A binder for this site on a peptidase A2 domain-containing protein from the TACK group faced a problem of mixed chemistry. Aromatic and aliphatic side chains lay among acidic and basic ones, so covering the nonpolar surface risked taking water away from charges that would then need partners. Every statement about binding here rested on calculated assessments of modelled structures, with neither structures nor outcomes measured by experiment.

The target sequence was: MLVRARVRVRGTRSSRSLMALVDTGARMSVLDKELAEELGVNYTGRELSFISISGHRLRASEAVVLEFEVDGELLRYEAVAVADLPEAVKAALRSSGLDERLVVGLLTLERANMVPDATRGLLRRVEAFIF

The starting binder, of 94 residues, was: DDDDFDFDDIDEDLNELLNMIDDLDDDFNGGGMSKDEMKDMARRDYEVHREKIRELRRKNGSGSDELRYLIRRNKRILRRQFRILKAFIRRQQQ

A model of the two together, with the target as the first chain:
């Protein structure tokens, strides 16, 4: 079952609430370039390359959003990978009922202290003292 | 006791970041991030993860491999946040 999460992202100009794919195969959360422009993001100057969920190599720019709230857990100044997502990737996300503009990655989940639950298709909070 | 392996290298990284922020103009507000906001975020992130580590020790005892892993993960998260802010500041000074 696909894992999804409710995300609110705030930039310097606006904020958006959306239902995003959770994909721990993505190290960083990925933000579509068009949405990044609408939100207003702070680029760090670091350039990235990664393999998308469709298997294509994508170039991305590291940026910071002012707020990234995932399933109610607020992260301030969260780093994301801003990329020009291919239409095939966007279409696949839309066909799954997910927003085509954001994917939640591993480092964001670690910071939020959450893990995916593929059986339920949602995130689960992890207590810091669980073995 | 929170002594030797908890935060020594993190304290050094925090101090470096705070010095870089202090060197910015007092009216700096690059992309919605003022000097005061950056300092507040860095200090709050530090205190949050320091408190998480203290709670881990209180509830799990000391010395376990799981505890050491959780401490390392929390330190890595914090160092990443400090690196991101340093990178942003360096870009603004170009």
């Amino acid at each position: 079952m696909l894992v999804r999460a409710r995300v609110r992202v705030r930039g310097t100009r606006s904020s958006r609430s959306l239902m995003a794919l959770v994909d721990t195969g993505a190290r960083m959360s990925v933000l579509d370039k068009e949405l990044a422009e609408e939100l207003g993001v702070n680029y760090t100057g670091r350039e990235l390359s990664f393999i998308s969920i469709s298997g294509h190599r994508l170039r991305a720019s590291e940026a910071v959003v002012l707020e990234f709230e995932v399933d109610g857990e607020l992260l301030r100044y969260e780093a994301v990978a801003v990329a020009d997502l291919p239409e095939a990737v966007k279409a696949a996300l839309r066909s799954s009922g997910l927003d085509e503009r954001l994917v939640v990655g591993l480092l964001t989940l670690e910071r939020a202290n959450m893990v995916p639950d593929a059986t339920r298709g949602l995130l689960r909070r992890v207590e810091a003292f669980i073995f | 006791d929170d002594d030797d392996f908890d935060f020594d290298d993190i304290d050094e990284d925090l101090n470096e970041l705070l010095n870089m922020i202090d060197d910015l103009d007092d009216d700096f507000n690059g992309g919605g991030m003022s000097k005061d906001e950056m300092k507040d975020m860095a200090r709050r992130d530090y205190e949050v993860h320091r408190e998480k580590i203290r709670e881990l020790r209180r509830k799990n005892g000391s010395g376990s491999d799981e505890l050491r892993y959780l401490i390392r993960r929390n330190k890595r998260i914090l160092r990443r946040q400090f690196r991101i802010l340093k990178a942003f500041i360096r870009r603004q000074q170009q």

Helix 3 of the binder supplied most of the initial contacts, supported by helix 2 and the loop preceding it. Each round mutated the best design so far, called the working design. Below, target residues are always identified as such, and all others belong to the binder.

The first round combined Glu66→Tyr, Leu70→Ile and Gln81→Asp in helix 3 and was predicted to be severely damaging. Glu66 and Leu70 had only grazed the target, whereas Gln81 had hydrogen-bonded to the backbone of target Tyr77 and rested against target Arg111. Aspartate is shorter and its side chain cannot donate a hydrogen bond, a plausible cause, although the variant could not be placed reliably.

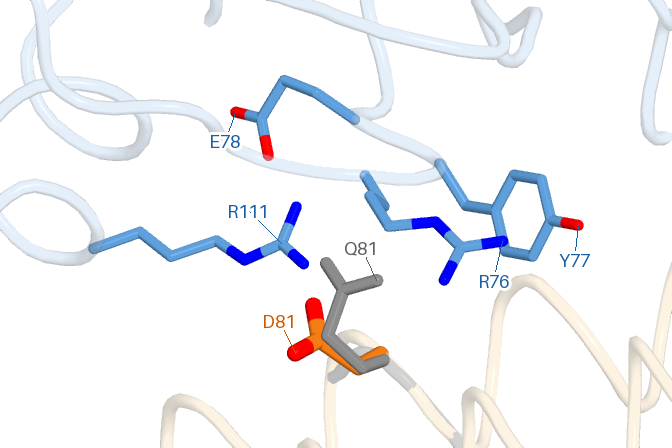
Gln81→Asp laid onto the earlier pose near target Tyr77 and Arg111, with the old side chain gray, the new one orange and target residues blue. Throughout, dashed lines are the polar contacts of just the one model drawn; only those that persist from model to model count as bonds in the text.

Arg73→Pro, Arg83→Lys and Phe88→Leu, also in helix 3, were predicted to weaken binding. Proline, which tends to disrupt helices, gave up the contacts of Arg73 with target Glu110 and Asn113. Lys83 lost the salt bridge to target Glu62 while remaining near the like charge of target Arg46. Leu88 added contacts with target Thr44 and Val64, apparently too little to compensate.

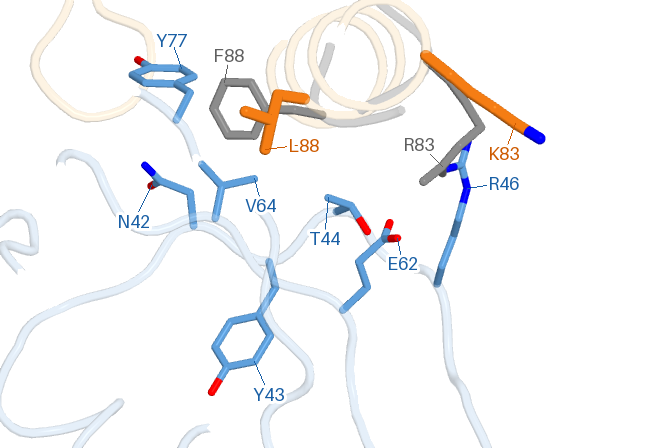
Phe88→Leu and Arg83→Lys with target Asn42, Arg46, Glu62 and Val64.

With Met33→Leu in the loop, Lys59→Ile in helix 2 and Glu66→Tyr in helix 3, the design was less likely to bind, by the model. Leu33 retained target Leu66 and Tyr77 but no longer reached target Asn42. Ile59 still lay against target Phe129, and Tyr66 lost only a marginal contact. These small differences did not clearly explain the decline.

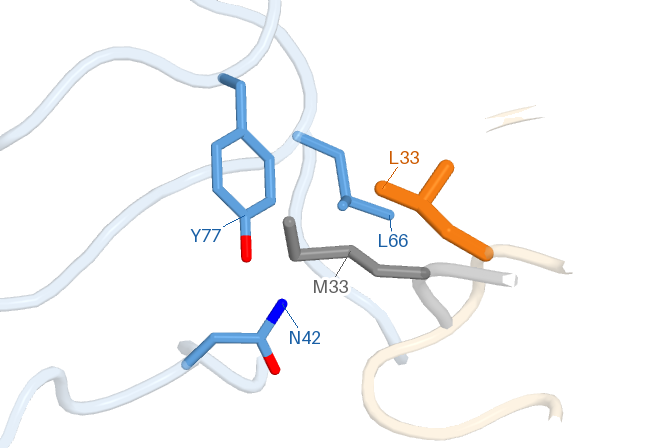
Met33→Leu beside target Asn42, Leu66 and Tyr77.

Glu37→Phe in helix 2, with Arg80→Leu and Arg83→Tyr in helix 3, was predicted to be very harmful. Arg80 had lain against target Leu107, Arg83 had paired with target Glu62, and Glu37 had been peripheral. No dependable complex emerged, but tyrosine cannot form that salt bridge, and removing both arginines may have spoiled the local charge match.

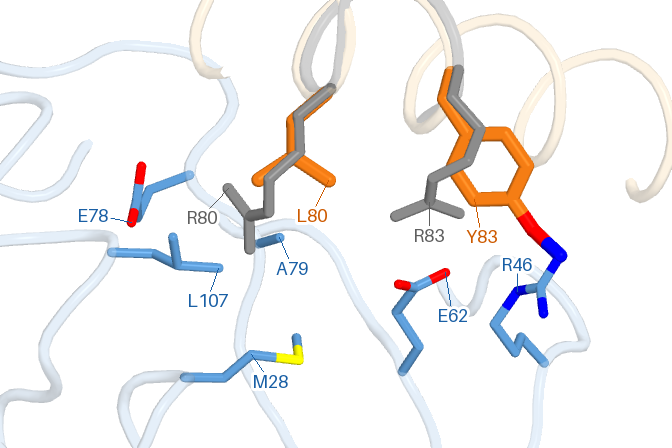
Arg83→Tyr and Arg80→Leu with target Arg46, Glu62, Glu78 and Leu107.

The fifth round, Gly31→Tyr, Glu37→Tyr and Arg91→Glu, was predicted to be damaging. In the loop, position 31 exchanged a backbone hydrogen bond to target Asn42 for simple packing. Near the end of helix 3, Glu91 kept target Thr44 but lost target Gly45, while Tyr37 remained marginal. The loop may have needed the conformational freedom of glycine.

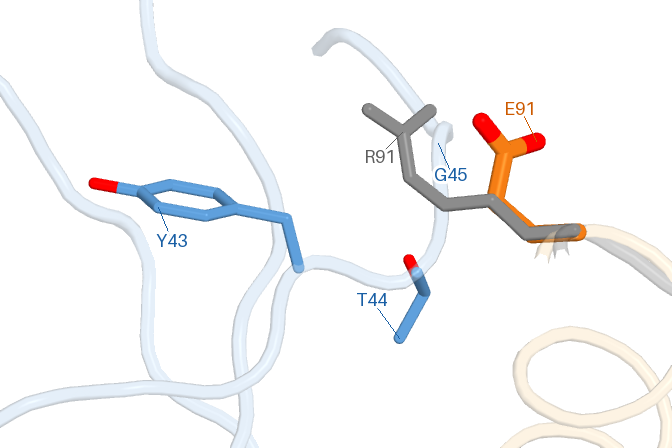
Arg91→Glu alongside target Tyr43, Thr44 and Gly45.

A large predicted weakening of binding followed Gly31→Leu, Arg44→Lys and Glu66→Lys. Like tyrosine, Leu31 leaned on target Asn42 without the backbone hydrogen bond, again suggesting that a side chain suited this position poorly. In helix 2, Lys44 escaped the like-charge approach of Arg44 to target Arg76, but any relief was insufficient. Position 66 still only brushed target Phe131.

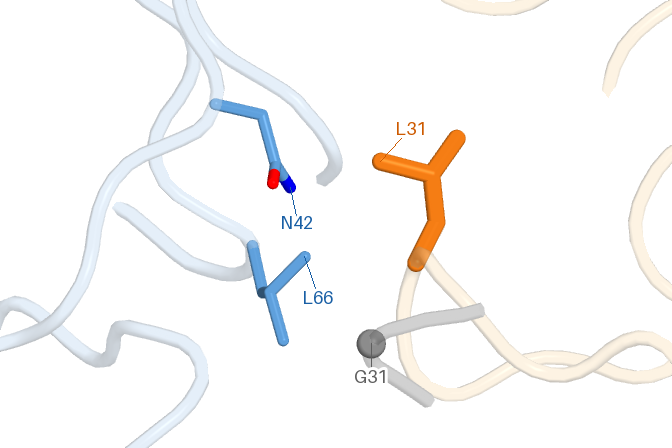
Gly31→Leu near target Asn42 and Leu66, with the old binder laid onto the new pose.

Gly32→Asn, Arg44→Tyr and Phe88→Ser were together predicted to be harmful. The small serine scarcely reached target Asn42, against which the phenyl ring had rested, and neither Asn32 nor Tyr44 added a firm contact. Gly31 also lost its hydrogen bond to target Asn42, so bulk at position 88 may have helped to seat the loop.

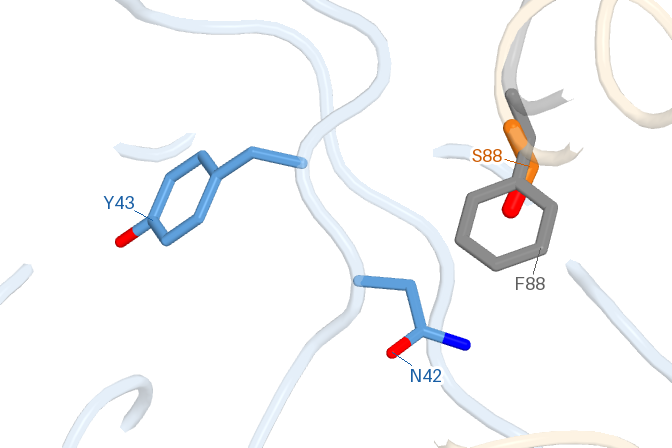
Phe88→Ser next to target Asn42 and Tyr43.

The eighth round introduced Asp25→Glu, Phe88→Tyr and Gln94→Asn, and was predicted to be advantageous. Tyr88 kept target Asn42 and extended to target Val64, Leu66 and Tyr77, a partly polar patch suited to a ring bearing a hydroxyl. The backbone of Gly30 now hydrogen-bonded to target Tyr77, and that of Gly31 switched from target Asn42 to target Arg10, although Asp45 lost its salt bridge to target Arg111 and Lys59 left target Phe129. Loop positions 25 and 94 made no lasting contact, leaving tyrosine the likeliest, though unisolated, contributor. This variant replaced the starting sequence as the working design.

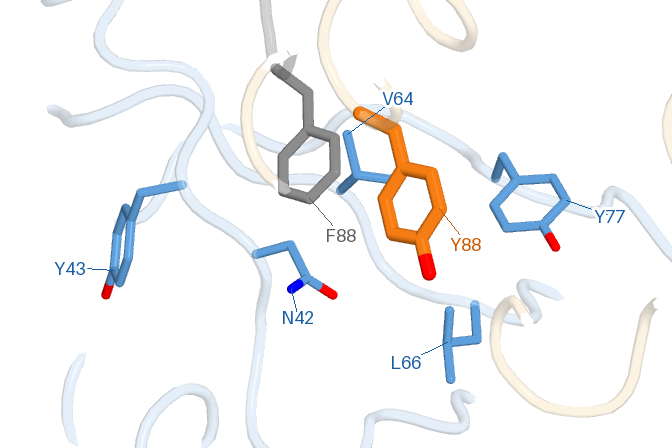
Phe88→Tyr among target Asn42, Val64, Leu66 and Tyr77.

Asp11→Lys and Leu18→Lys in helix 1, with Phe28→Leu in the loop, made the design far less likely to bind, by the model. None of these positions engaged the target consistently before or after, yet Gly30 lost its bond to target Tyr77 and Ile84 its contact with target Val64. The effect was presumably indirect, perhaps through the binder's own folding.

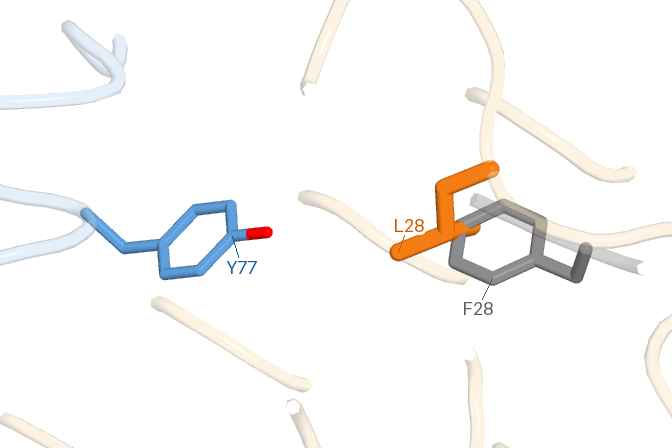
Phe28→Leu shown with target Tyr77.

In helix 3, Arg73→Ile, Ala87→Ser and Tyr88→Gln were predicted to weaken binding greatly. Ile73 lost target Glu110, while Ser87 stayed against target Thr44. Gln88 hydrogen-bonded to target Asn42 but relinquished target Leu66 and Tyr77, and Gly31 parted from target Arg10. Polar contacts regained by Asp45 and Gln81 seemingly could not offset these losses.

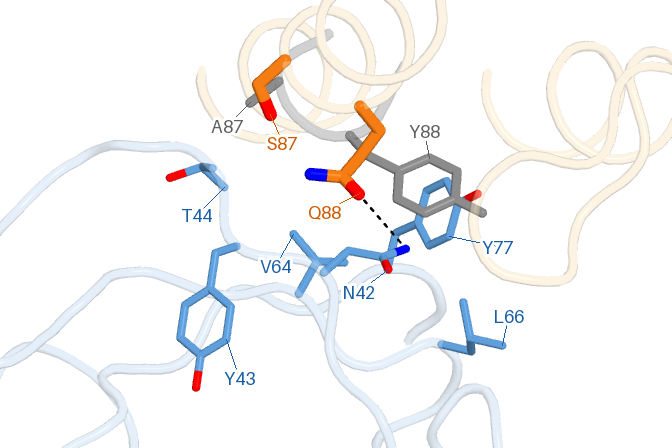
Tyr88→Gln and Ala87→Ser with target Asn42, Thr44, Leu66 and Tyr77.

The combination of Met33→Lys, Lys52→Arg and Arg91→Gln was predicted to be tolerated, with essentially no change. Lys33 lost target Tyr77 and brought a positive charge near target Arg76, whereas Arg52 in helix 2 gained target Phe129. Gln91 lay against target Tyr43 instead of bonding to its backbone. Gains and losses may have cancelled, and the mutations were not retained.

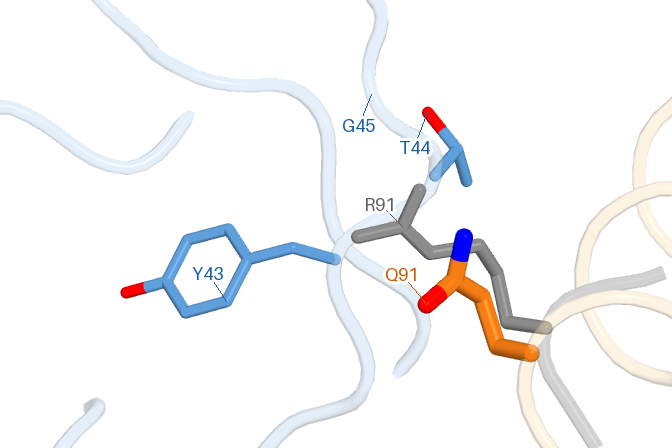
Arg91→Gln beside target Tyr43, Thr44 and Gly45.

The twelfth round, Arg73→Met, Tyr88→Glu and Arg91→Lys, was predicted to be highly damaging. Without a trustworthy pose, only the former contacts could guide interpretation. Glutamate would have put a charge where the ring had covered target Val64 and Leu66, and methionine removed the positive charge beside target Glu110. Either could have been costly.

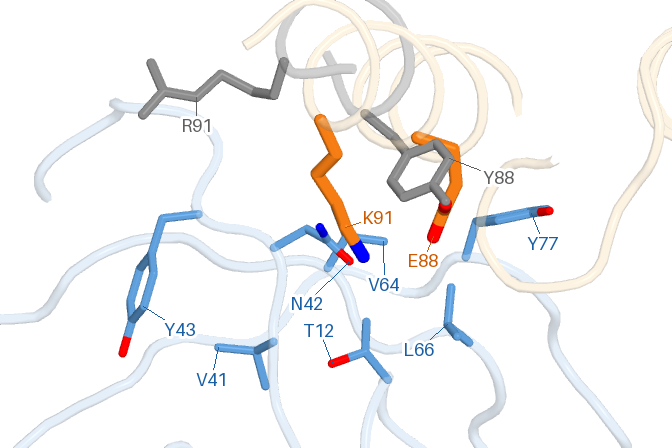
Tyr88→Glu and Arg91→Lys laid onto the earlier pose near target Tyr43, Val64, Leu66 and Tyr77.

Arg76→Gln, Arg80→Gln and Tyr88→Thr, all in helix 3, left the design much less likely to bind, by the model. The binder's Arg76 had formed a salt bridge with target Glu110, and Arg80 another with target Glu78 while touching target Leu107. The glutamines preserved none of this, and the short Thr88 merely skimmed target Val64. Charge pairing and nonpolar coverage thus declined together.

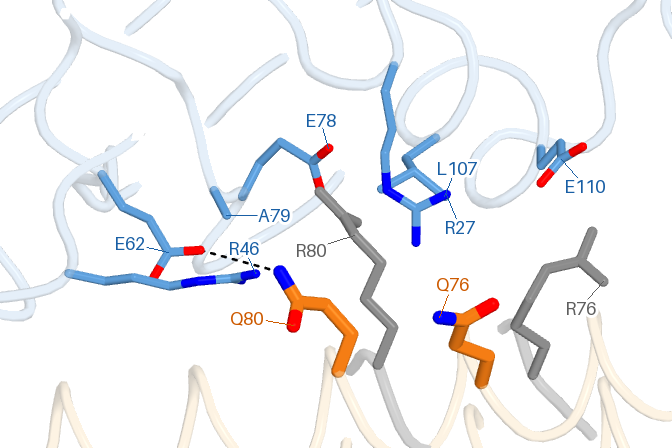
Arg80→Gln and Arg76→Gln with target Glu78, Leu107 and Glu110.

Asn60→Ala in helix 2, with Tyr69→Phe and Arg76→Asn in helix 3, was predicted to strengthen binding. Asn76 surrendered the salt bridge to target Glu110, Phe69 made no persistent contact, and Ala60 only grazed target Phe131. Gln81 recovered its hydrogen bond to the backbone of target Tyr77, but the contacts otherwise offered little explanation. All three mutations entered the working design. The bridge from position 76 thus appeared dispensable, pointing to positions 80 or 88 in the preceding round.

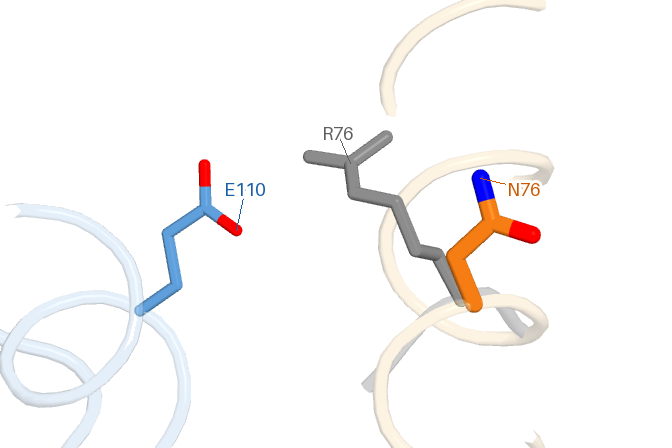
Arg76→Asn shown with target Glu110.

Gly31→Lys, Lys52→Gln and Ala60→Val were predicted to be strongly harmful. Lys31 kept the backbone bond to target Arg10, but Gly30 and Met38 lost target Tyr77, and Lys59 and Val60 were out of touch with target Phe131. New hydrogen bonds from Gln52 to target Asn113 and Met33 to target Tyr77 did not rescue the design. Replacing glycine may again have disturbed the loop.

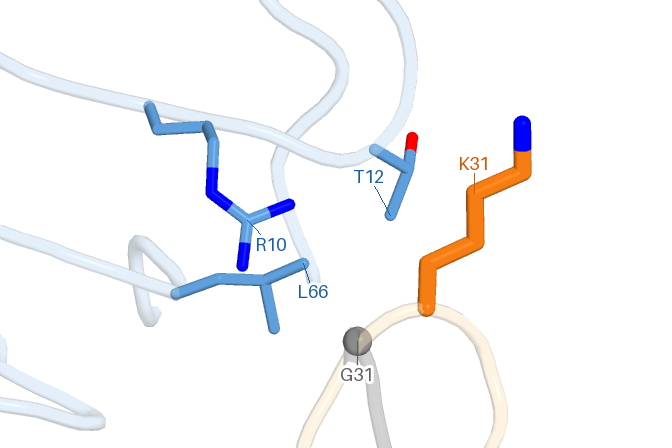
Gly31→Lys near target Arg10, Thr12 and Leu66.

Weaker binding was predicted for Met41→Gln and Glu55→Gln in helix 2 combined with Arg91→Asn. Asn91 preserved the hydrogen bond to the backbone of target Tyr43, so the cause more probably lay in helix 2. There, polar Gln41 abandoned the packing of methionine against target Arg76 and Tyr77, and Gln55 lost target Phe129.

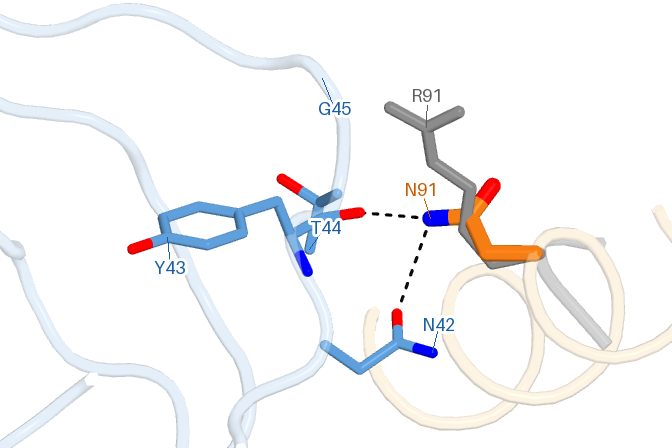
Arg91→Asn with target Asn42, Tyr43, Thr44 and Gly45.

Lys59→Glu, Arg73→Lys and Leu85→Phe were predicted to be severely damaging. Glu59 kept target Phe131 but lost target Phe129. In helix 3, Phe85 still met target Tyr77, although Met38 no longer did, possibly because the larger ring crowded it. Lys73 gained a salt bridge to target Glu110, showing that an added ion pair did not guarantee a better prediction.

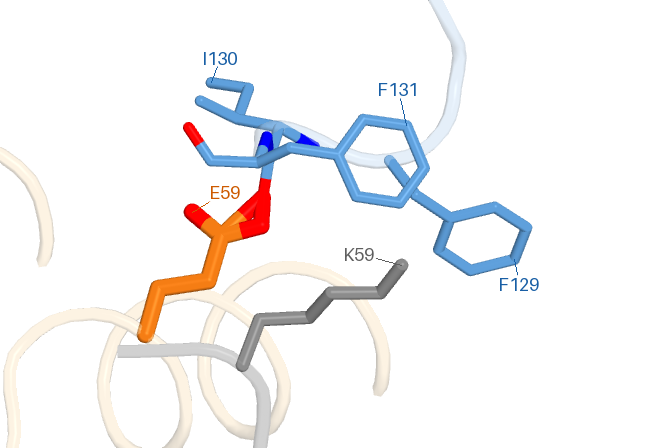
Lys59→Glu beside target Phe129, Ile130 and Phe131.

The best design overall came from the fourteenth round and carried Asp25→Glu, Asn60→Ala, Tyr69→Phe, Arg76→Asn, Phe88→Tyr and Gln94→Asn. It had a confidently modelled interface and was far more likely to bind, by the model, than the starting design.

Its sequence was: DDDDFDFDDIDEDLNELLNMIDDLEDDFNGGGMSKDEMKDMARRDYEVHREKIRELRRKAGSGSDELRFLIRRNKNILRRQFRILKAYIRRQQN

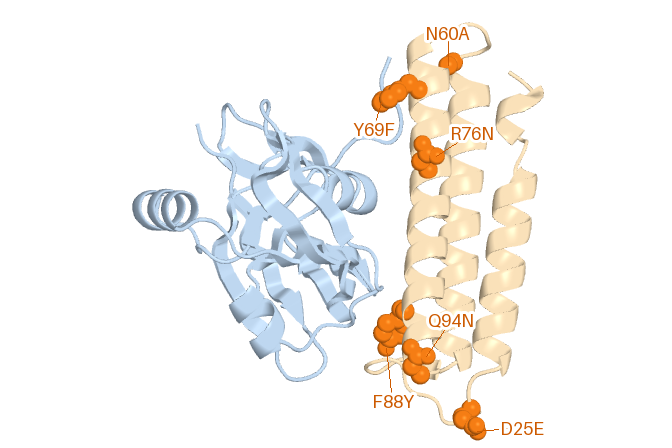
The whole final complex, with the target pale blue, the binder pale orange and side chains that differ from the start as orange spheres.

Because mutations always came in groups, the preferences of individual positions remained inferences. The predictions favored tyrosine at position 88, covering target Asn42, Val64, Leu66 and Tyr77, with nonpolar Met33, Met38, Met41 and Leu85 also gathered around target Tyr77. They favored a glycine loop, in which Gly30 and Gly31 offered backbone hydrogen bonds to target Tyr77 and Arg10. Along helix 3, the preferred design kept glutamine at 81 for hydrogen bonding to target Tyr77 and Arg111, and long arginines at 73, 80 and 83 against target Glu110, Leu107 and Glu62, respectively. In helix 2, Glu55, Leu56 and Lys59 supplied packing against target Phe129.

The predictions disfavored combinations that put a side chain at position 31, a nonaromatic residue at 88, aspartate at 81 or a polar residue at 41, or that replaced any of those three arginines, even with lysine at 73 or 83. Changes away from the interface could also be costly. Overall, they favored preserving the packing and backbone hydrogen bonds around target Tyr77 over simply accumulating salt bridges.